# Minibinder design against a winged helix-turn-helix regulator

The target is a winged helix-turn-helix transcriptional regulator from unclassified Candidatus Naiadarchaeales.

Target sequence: MKASELLEIIGDKYSAEILRVLHRRELNAIDIIRNTKIPPGVVYRKIHTLKNAGLIEIAGRPLTSANKRIWVFKSTIKASHIYYDGAKLKITIEKISGQKLSFED

Starting binder sequence: GEEEGEYTELTYAIMEVFSQYMFENDIDDVDEITEKDFEKIAKEVLEAVADETDDAEEVYDELKVAVTQFAKEGDNLEEKLKLLRKLLKKAMQ

Predicted structure:
């Protein structure tokens, strides 16, 4: 993944809100919708994008009282650092796990 | 309105069925949903809403709201909705 593509993802208004609420606690998709007031289709599409980029992950598949399995999400990001000096874009992601990833264009 | 940006609990339940199915099957777009997928989704929707309604048209009205949230510009939504309506009526017989 290019640093510019990652910048587009984390710079998106709705993706940032989703990451913010998931930083505080693990939520399923409906709870994300209720806590962010983002249009539901946008939430589902951003969750797919964020998961595919590794910025969120499935925290679990608890069985509900209705005997249904649901997906619960959590953020993987502890911090990000964005460096841009006009010629080079570099993004460093520090994961909650302690893993550090670097992207440079 | 104070309900702006909110949906009925029935619509939320239907959206949850769709979202879980789409995640489990790596489906990103309504156009990717096959007739077999819709048959299973329709059955799961009816199971999720059985306590609230037995009216296929009421379920379809809420399902239409929910499915529209997943559609992208350019999707053949009308064709998919016609298929879903037919499948719901068949499943409720």
């Amino acid at each position: 993944m290019k640093a510019s593509e990652l910048l587009e993802i984390i710079g998106d208004k709705y993706s940032a809100e989703i990451l913010r609420v998931l930083h505080r606690r693990e939520l399923n998709a409906i709870d994300i919708i209720r806590n962010t007031k983002i249009p539901p289709g946008v939430v589902y599409r951003k969750i797919h994008t964020l998961k595919n980029a590794g910025l969120i992950e499935i925290a679990g598949r608890p069985l509900t009282s209705a005997n249904k399995r649901i997906w619960v999400f959590k953020s993987t990001i502890k911090a990000s650092h964005i460096y841009y000096d006009g010629a080079k874009l570099k993004i460093t992601i520090e994961k909650i796990s302690g893993q550090k990833l670097s992207f440079e264009d | 309105g104070e309900e702006e940006g909110e949906y009925t609990e029935l619509t939320y339940a239907i959206m949850e069925v769709f979202s879980q199915y789409m995640f489990e099957n790596d489906i990103d777009d309504v156009d990717e949903i096959t007739e077999k997928d819709f048959e299973k989704i329709a059955k799961e929707v009816l199971e999720a809403v059985a306590d609230e309604t037995d009216d296929a048209e009421e379920v379809y009205d809420e399902l239409k709201v929910a499915v529209t949230q997943f559609a992208k510009e350019g999707d053949n939504l009308e064709e998919k909705l016609k298929l879903l309506r037919k499948l719901l009526k068949k499943a409720m017989q």

All structures and binding outcomes here come from prediction, and none has been measured.

Round 1. The binder receives F23K in helix 1 and D28N in a loop. The starting design has no reliable placement on the target, so neither old residue has known contacts. The predicted effect of the pair is to weaken binding. The variant cannot be placed either, leaving the loss unexplained, and both substitutions are dropped.

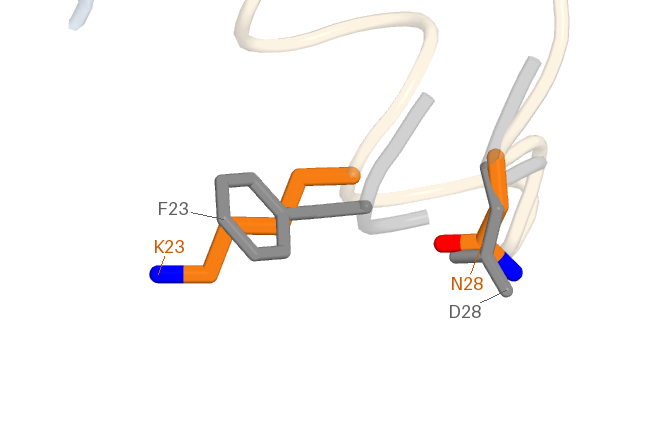
F23K and D28N, with the old binder laid onto the new pose, old side chains in gray and new ones in orange; target residues, otherwise blue, are too distant to be drawn. Dashes in these pictures mark polar contacts in a single prediction; some don't hold up in repeat predictions, and the text doesn't count them.

Round 2. Y7Q changes a binder loop, Q20Y helix 1 and E44D helix 2, again without known contacts. This variant should bind less tightly than the parent sequence. No dependable pose emerges to show why, and the starting design stays.

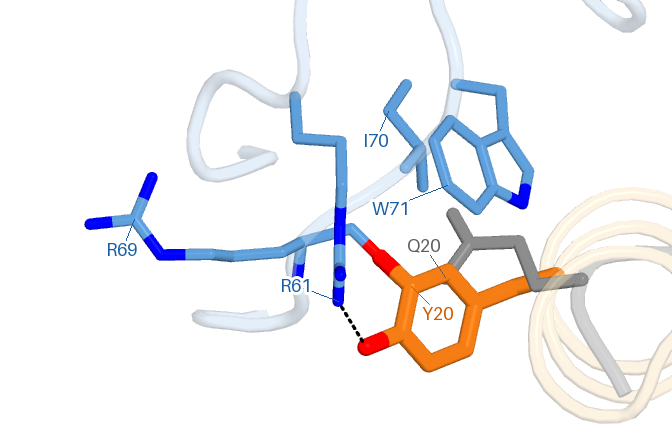
Q20Y with target R61, R69, I70 and W71.

Round 3. Q20N shortens an amide and F23Y adds a hydroxyl, both in helix 1 of the still unplaced binder. With these in place, predicted binding stays about level. The pose remains uncertain, and neither substitution is kept.

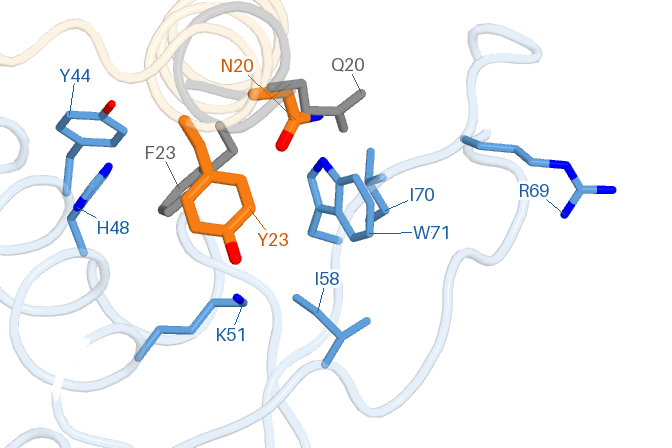
F23Y and Q20N with target residues including Y44, H48, I70 and W71.

Round 4. E16Q in helix 1, D28E in a loop and F70V in helix 3 replace binder residues with no established partners. Modelled engagement of the target persists essentially unchanged. There is still no trustworthy interface, and the parent sequence is retained.

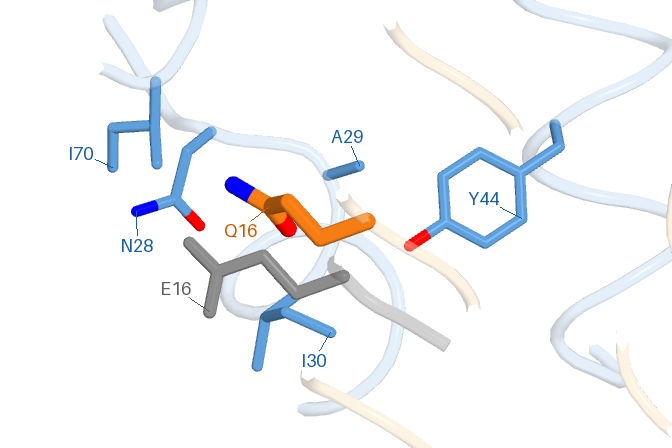
E16Q with target N28, A29, I30, Y44 and I70.

Round 5. F23V and Q69S shrink side chains in binder helices 1 and 3, whose contacts are likewise unknown. The variant's predicted engagement fades. Without a settled pose the cause is unclear, and both are discarded.

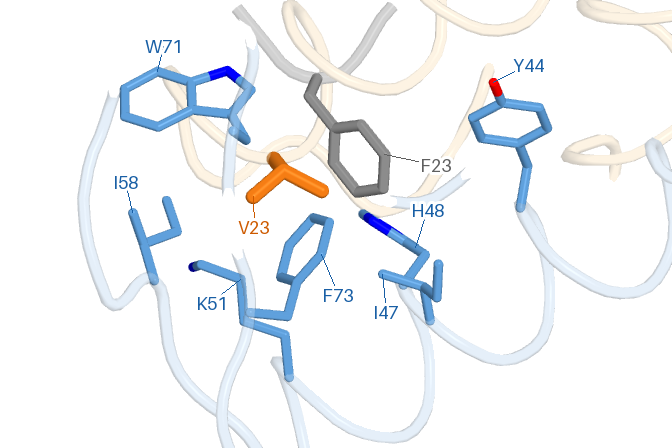
F23V with target residues including Y44, I47, W71 and F73.

Round 6. E3G in a loop, Q20N in helix 1 and Q69R in helix 3 are made in the unplaced starting design. The computed outcome, relative to the parent sequence, is a large gain. A defined pose appears: binder R69 rests against target P40 and forms a backbone-to-backbone hydrogen bond with target G41. Binder N20 grazes target R69, I70 and W71, while G3 has no lasting contact. Position 69 has the clearest contacts of the three, but no substitution is isolated. All three carry forward.

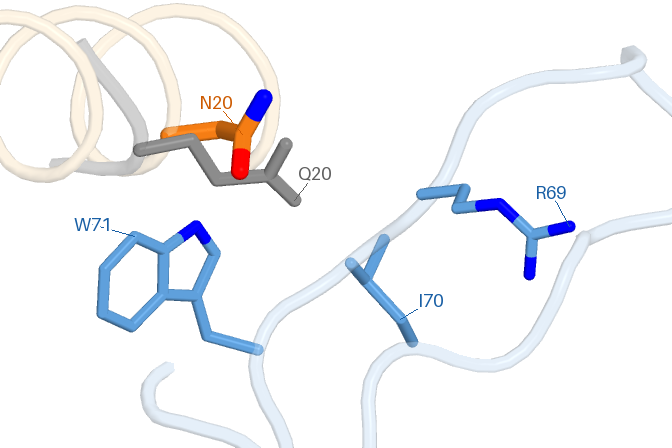
Q20N with target R69, I70 and W71.

Round 7. E16Q and S19I both fall in helix 1, where E16 lies against target I30 and I70 and S19 only brushes target I30 and Y44. What the pair is predicted to do to binding is strengthen it. Binder Q16 keeps the I30 contact, and I19 settles against target A29 and I30, while binder F23 loses A29. Less charge and more hydrocarbon plausibly suit this nonpolar patch, though their shares cannot be separated. Both join the parent sequence.

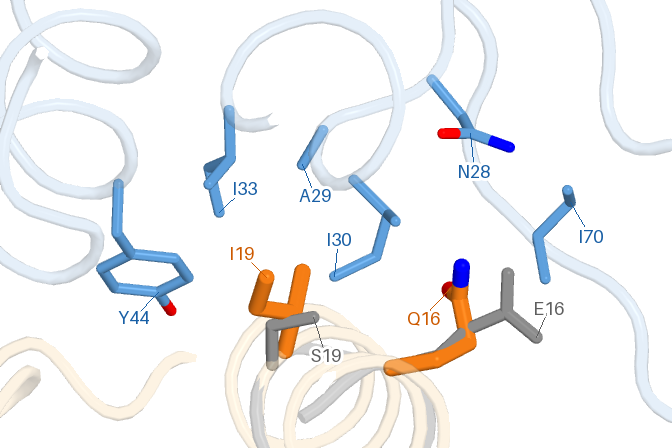
E16Q and S19I with target residues including A29, I30, Y44 and I70.

Round 8. N20A, F23G and R69A strip back three binder side chains. N20 hydrogen-bonds to the backbone of target R69, F23 nestles among target Y44, I47, H48, W71 and F73, and binder R69 meets target P40 and G41. The variant should bind about as well as the parent sequence. The position 20 bond and the ring's packing disappear, but G23 retains a backbone hydrogen bond to target Y44, A69 keeps both contacts, and binder I19 gains Y44. Surviving backbone bonds and the new packing may offset the losses. The variant is not adopted.

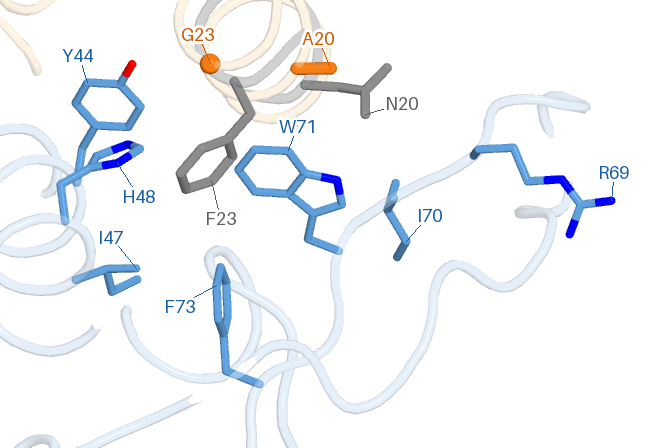
F23G and N20A with target residues including Y44, I47, R69, W71 and F73.

Round 9. M22I, E44R and R69L alter binder helices 1, 2 and 3. M22 holds target Y44 through packing and a backbone hydrogen bond, E44 skims target K68, and R69 meets target P40 and G41. With these substitutions in place, predicted binding falls sharply. No reliable pose survives. A β-branched isoleucine may fit poorly beside target Y44, but either companion could contribute. All are dropped.

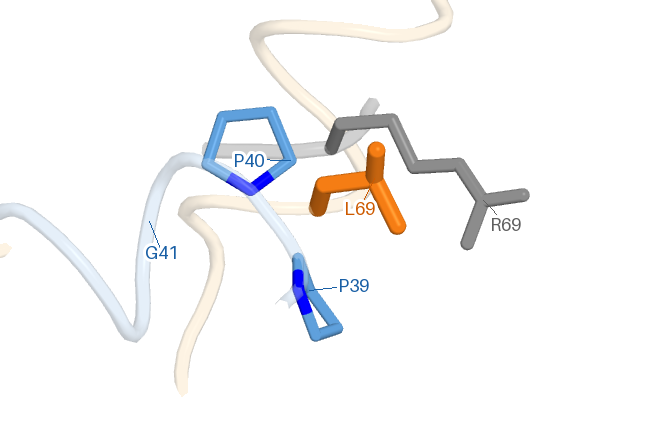
R69L with target P39, P40 and G41.

Round 10. The substitutions are Y7S, E9T and E24K. Binder loop residue Y7 leans on target P40, while E9 and E24 in helix 1 form salt bridges with target R34 and R61, respectively. Modelled engagement wanes greatly, and the binder can no longer be placed. Removing both acids, putting a positive charge near an arginine and losing a ring against proline are all plausible causes. The parent sequence stands.

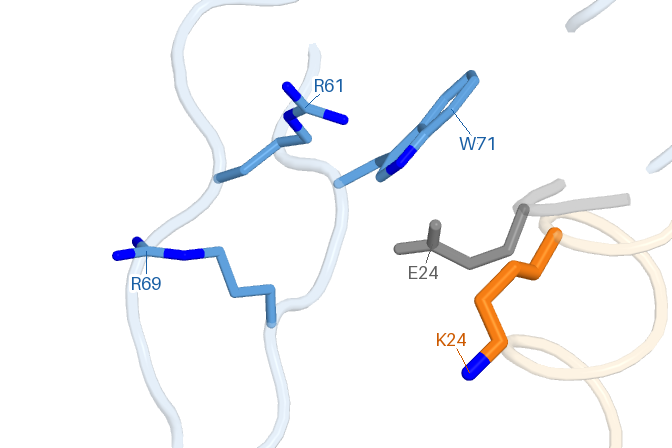
E24K with target R61, R69 and W71.

Round 11. Y7S is now combined with N20D and R69E. Binder Y7 and R69 both touch target P40, the latter also bonding to G41, and N20 bonds to the backbone of target R69. The variant's engagement is expected to fade steeply. Both P40 contacts vanish, although E69 hydrogen-bonds to target G41 and R45, and D20 lies against target I70 and W71 with a backbone bond to W71. Binder Y12, I19 and D28 gain target I33, Y44 and H48, respectively, but I19 leaves I30, and M22 and F23 lose their backbone bonds to Y44. The new contacts apparently cannot replace the old ones, and nothing is kept.

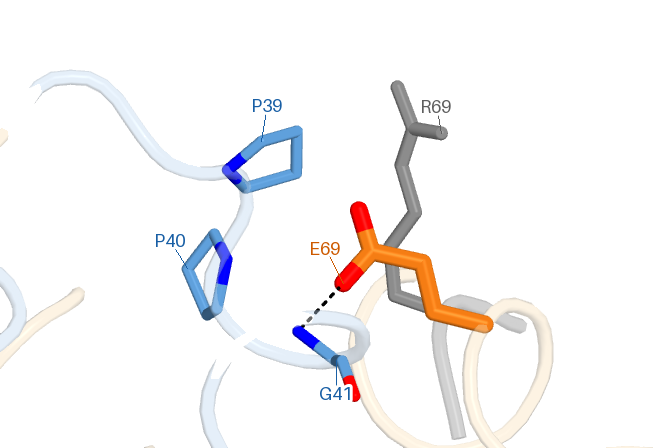
R69E with target P39, P40 and G41, the old binder laid onto the new pose.

Round 12. Y12P and E24Y change helix 1, where Y12 covers target I30 and R34 and E24 pairs with target R61. Against the parent sequence, the predicted outcome is a large loss. The variant has no credible pose. Proline probably disturbs the helix, and tyrosine cannot supply the salt bridge, so either could be responsible. Both are rejected.

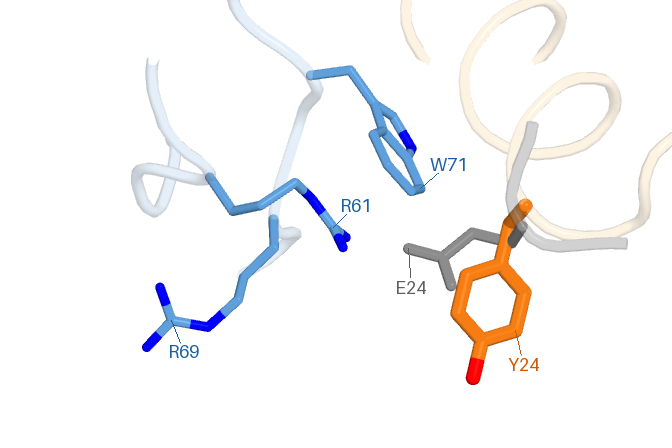
E24Y with target R61, R69 and W71, the variant laid onto the earlier design's pose.

Round 13. M15Q and Q16I replace neighbors in helix 1 that touch target P40 and I30, respectively. Their computed effect is to weaken binding severely, and the pose becomes indeterminate. Polar glutamine may be a poor partner for the proline ring, or branched isoleucine may crowd target I30. The parent sequence is unchanged.

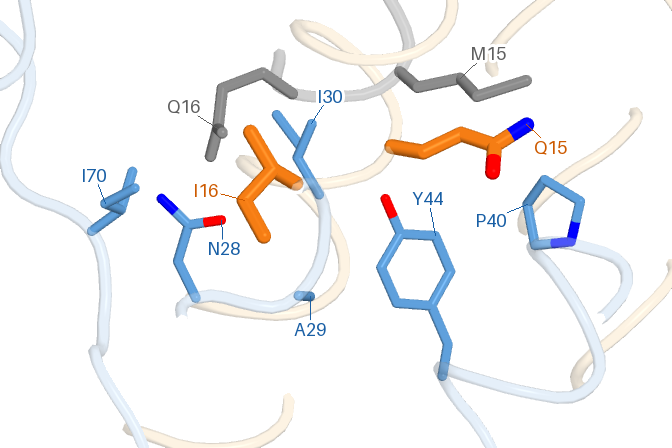
Q16I and M15Q with target residues including I30, P40, Y44 and I70.

Round 14. F23M and F70V remove two binder rings. F23 sits among target Y44, I47, H48, W71 and F73, while F70 lies over target P40 and G41 and bonds through its backbone to R45. This variant should bind more tightly than the parent sequence. M23 keeps the backbone bond to Y44 and every packing partner except H48, and V70 keeps only the R45 bond. Binder M15 gains target I30, N20 gains target I70, and I19 moves from target A29 and I30 to Y44. Slimmer side chains may let helix 1 seat better. F70V was part of the neutral round 4, but that unplaced design cannot settle the credit. Both carry forward.

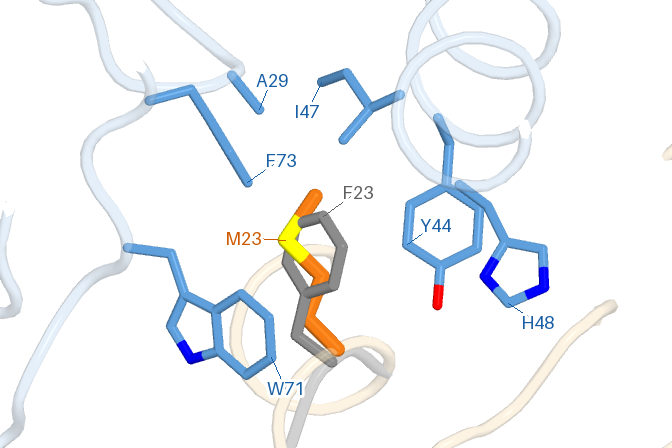
F23M with target A29, Y44, I47, H48, W71 and F73.

Round 15. The loop substitutions I27V and D28Y accompany E44R in helix 2. Binder I27 bonds through its backbone to target Y44, D28 lightly contacts target Y44 and R45, and E44 rests against target K68. With the three in place, predicted binding falls. V27 keeps its bond, Y28 lies against target R45 and H48, and R44 adds a backbone bond to K68. However, binder M15 loses target I30 and N20 loses target I70. Those losses, or repulsion between R44 and the target lysine, may outweigh the additions. None is retained.

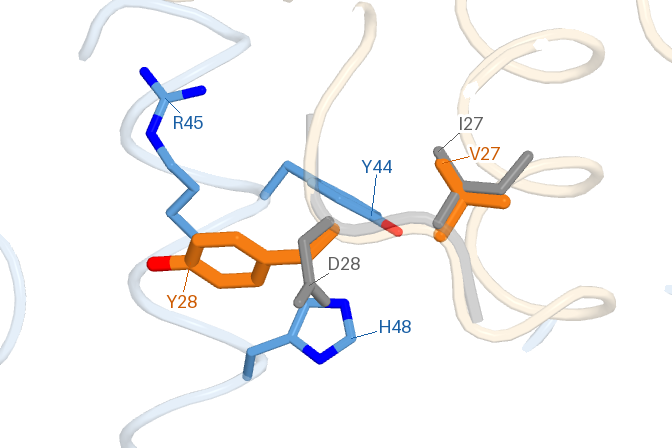
D28Y and I27V with target Y44, R45 and H48.

Round 16. Q16S in helix 1 comes with the loop substitutions D28N and K72Y. Q16 sits against target I30, while D28 is at the edge of target Y44 and R45 and K72 just reaches R45. Computed engagement wanes greatly. S16 still touches I30, N28 grazes target Y44 and H48, and Y72 presses against R45. Binder M15 and N20 again lose target I30 and I70, and V70 loses its bond to R45. This suggests a less favorable seating, with no single cause identifiable, and the variant is dropped.

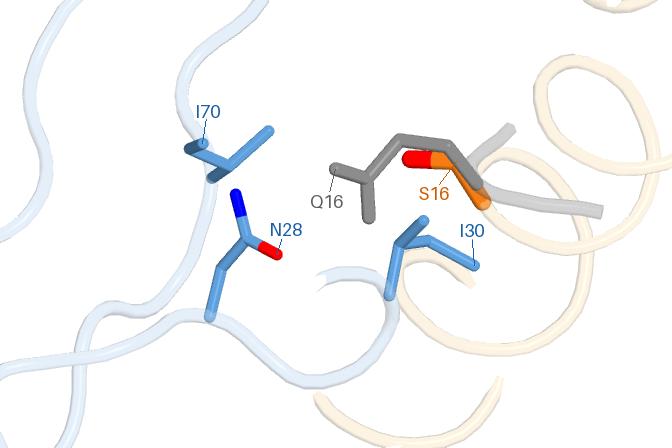
Q16S with target N28, I30 and I70.

Round 17. G1D changes the binder's N-terminus, which has no stable contact. Y12A and M22I change helix 1, where Y12 covers target I30 and R34 and M22 holds target Y44. Predicted engagement fades sharply, and no reliable pose remains. Losing the tyrosine's broad surface or branching position 22 could each explain this, echoing rounds 12 and 9. The substitutions are discarded.

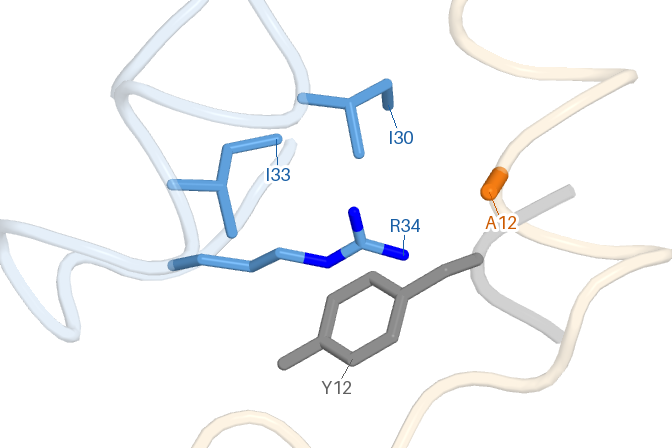
Y12A with target I30, I33 and R34.

The best design is that of round 14, carrying E3G, E16Q, S19I, Q20N, F23M, Q69R and F70V. It has a confidently modelled interface and is predicted to bind far better than the start.

Final binder sequence: GEGEGEYTELTYAIMQVFINYMMENDIDDVDEITEKDFEKIAKEVLEAVADETDDAEEVYDELKVAVTRVAKEGDNLEEKLKLLRKLLKKAMQ

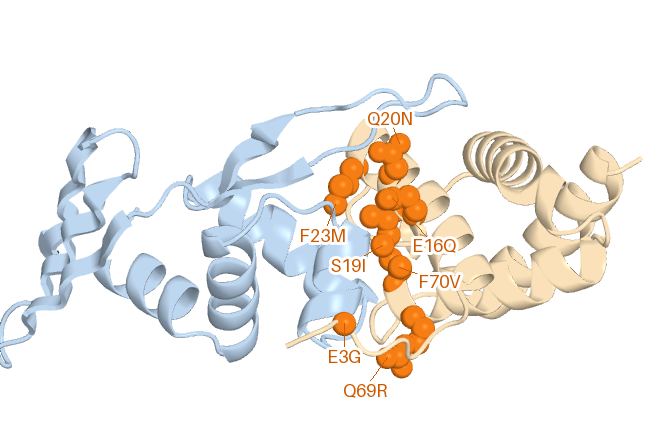
The final complex, with the target pale blue, the binder pale orange and side chains that differ from the start as orange spheres.

The predictions favor a binder that lays helix 1 across the target's nonpolar surface. Binder Y12, M15 and Q16 surround target I30, I19 and M22 meet target Y44, and M23 reaches target Y44, I47, W71 and F73. The favored pattern is an aromatic ring at 12, flexible hydrophobic side chains at 15, 22 and 23, an aliphatic one at 19, and neutral amides at 16 and 20. Acids at binder positions 9 and 24 complement target R34 and R61, and binder E44 lies beside target K68.

Target P40 is covered by binder Y7, M15 and R69. Backbone hydrogen bonds run from binder 22, 23 and 27 to target Y44, from 69 to target G41, and from 70 to target R45. Preserving this geometry appears to matter more than side-chain size at 20, 23 and 69, which tolerate being trimmed together.

The predictions disfavor variants that remove the binder's tyrosines at 7 or 12, replace its acids at 9, 24 or 44, put proline in helix 1, or carry M22I, M15Q, Q16I or Q16S. The same holds for those with N20D, R69E or R69L, and for added loop tyrosines whose contacts come with losses along helix 1. Each of these was tried alongside other substitutions, so the individual cautions remain inferences.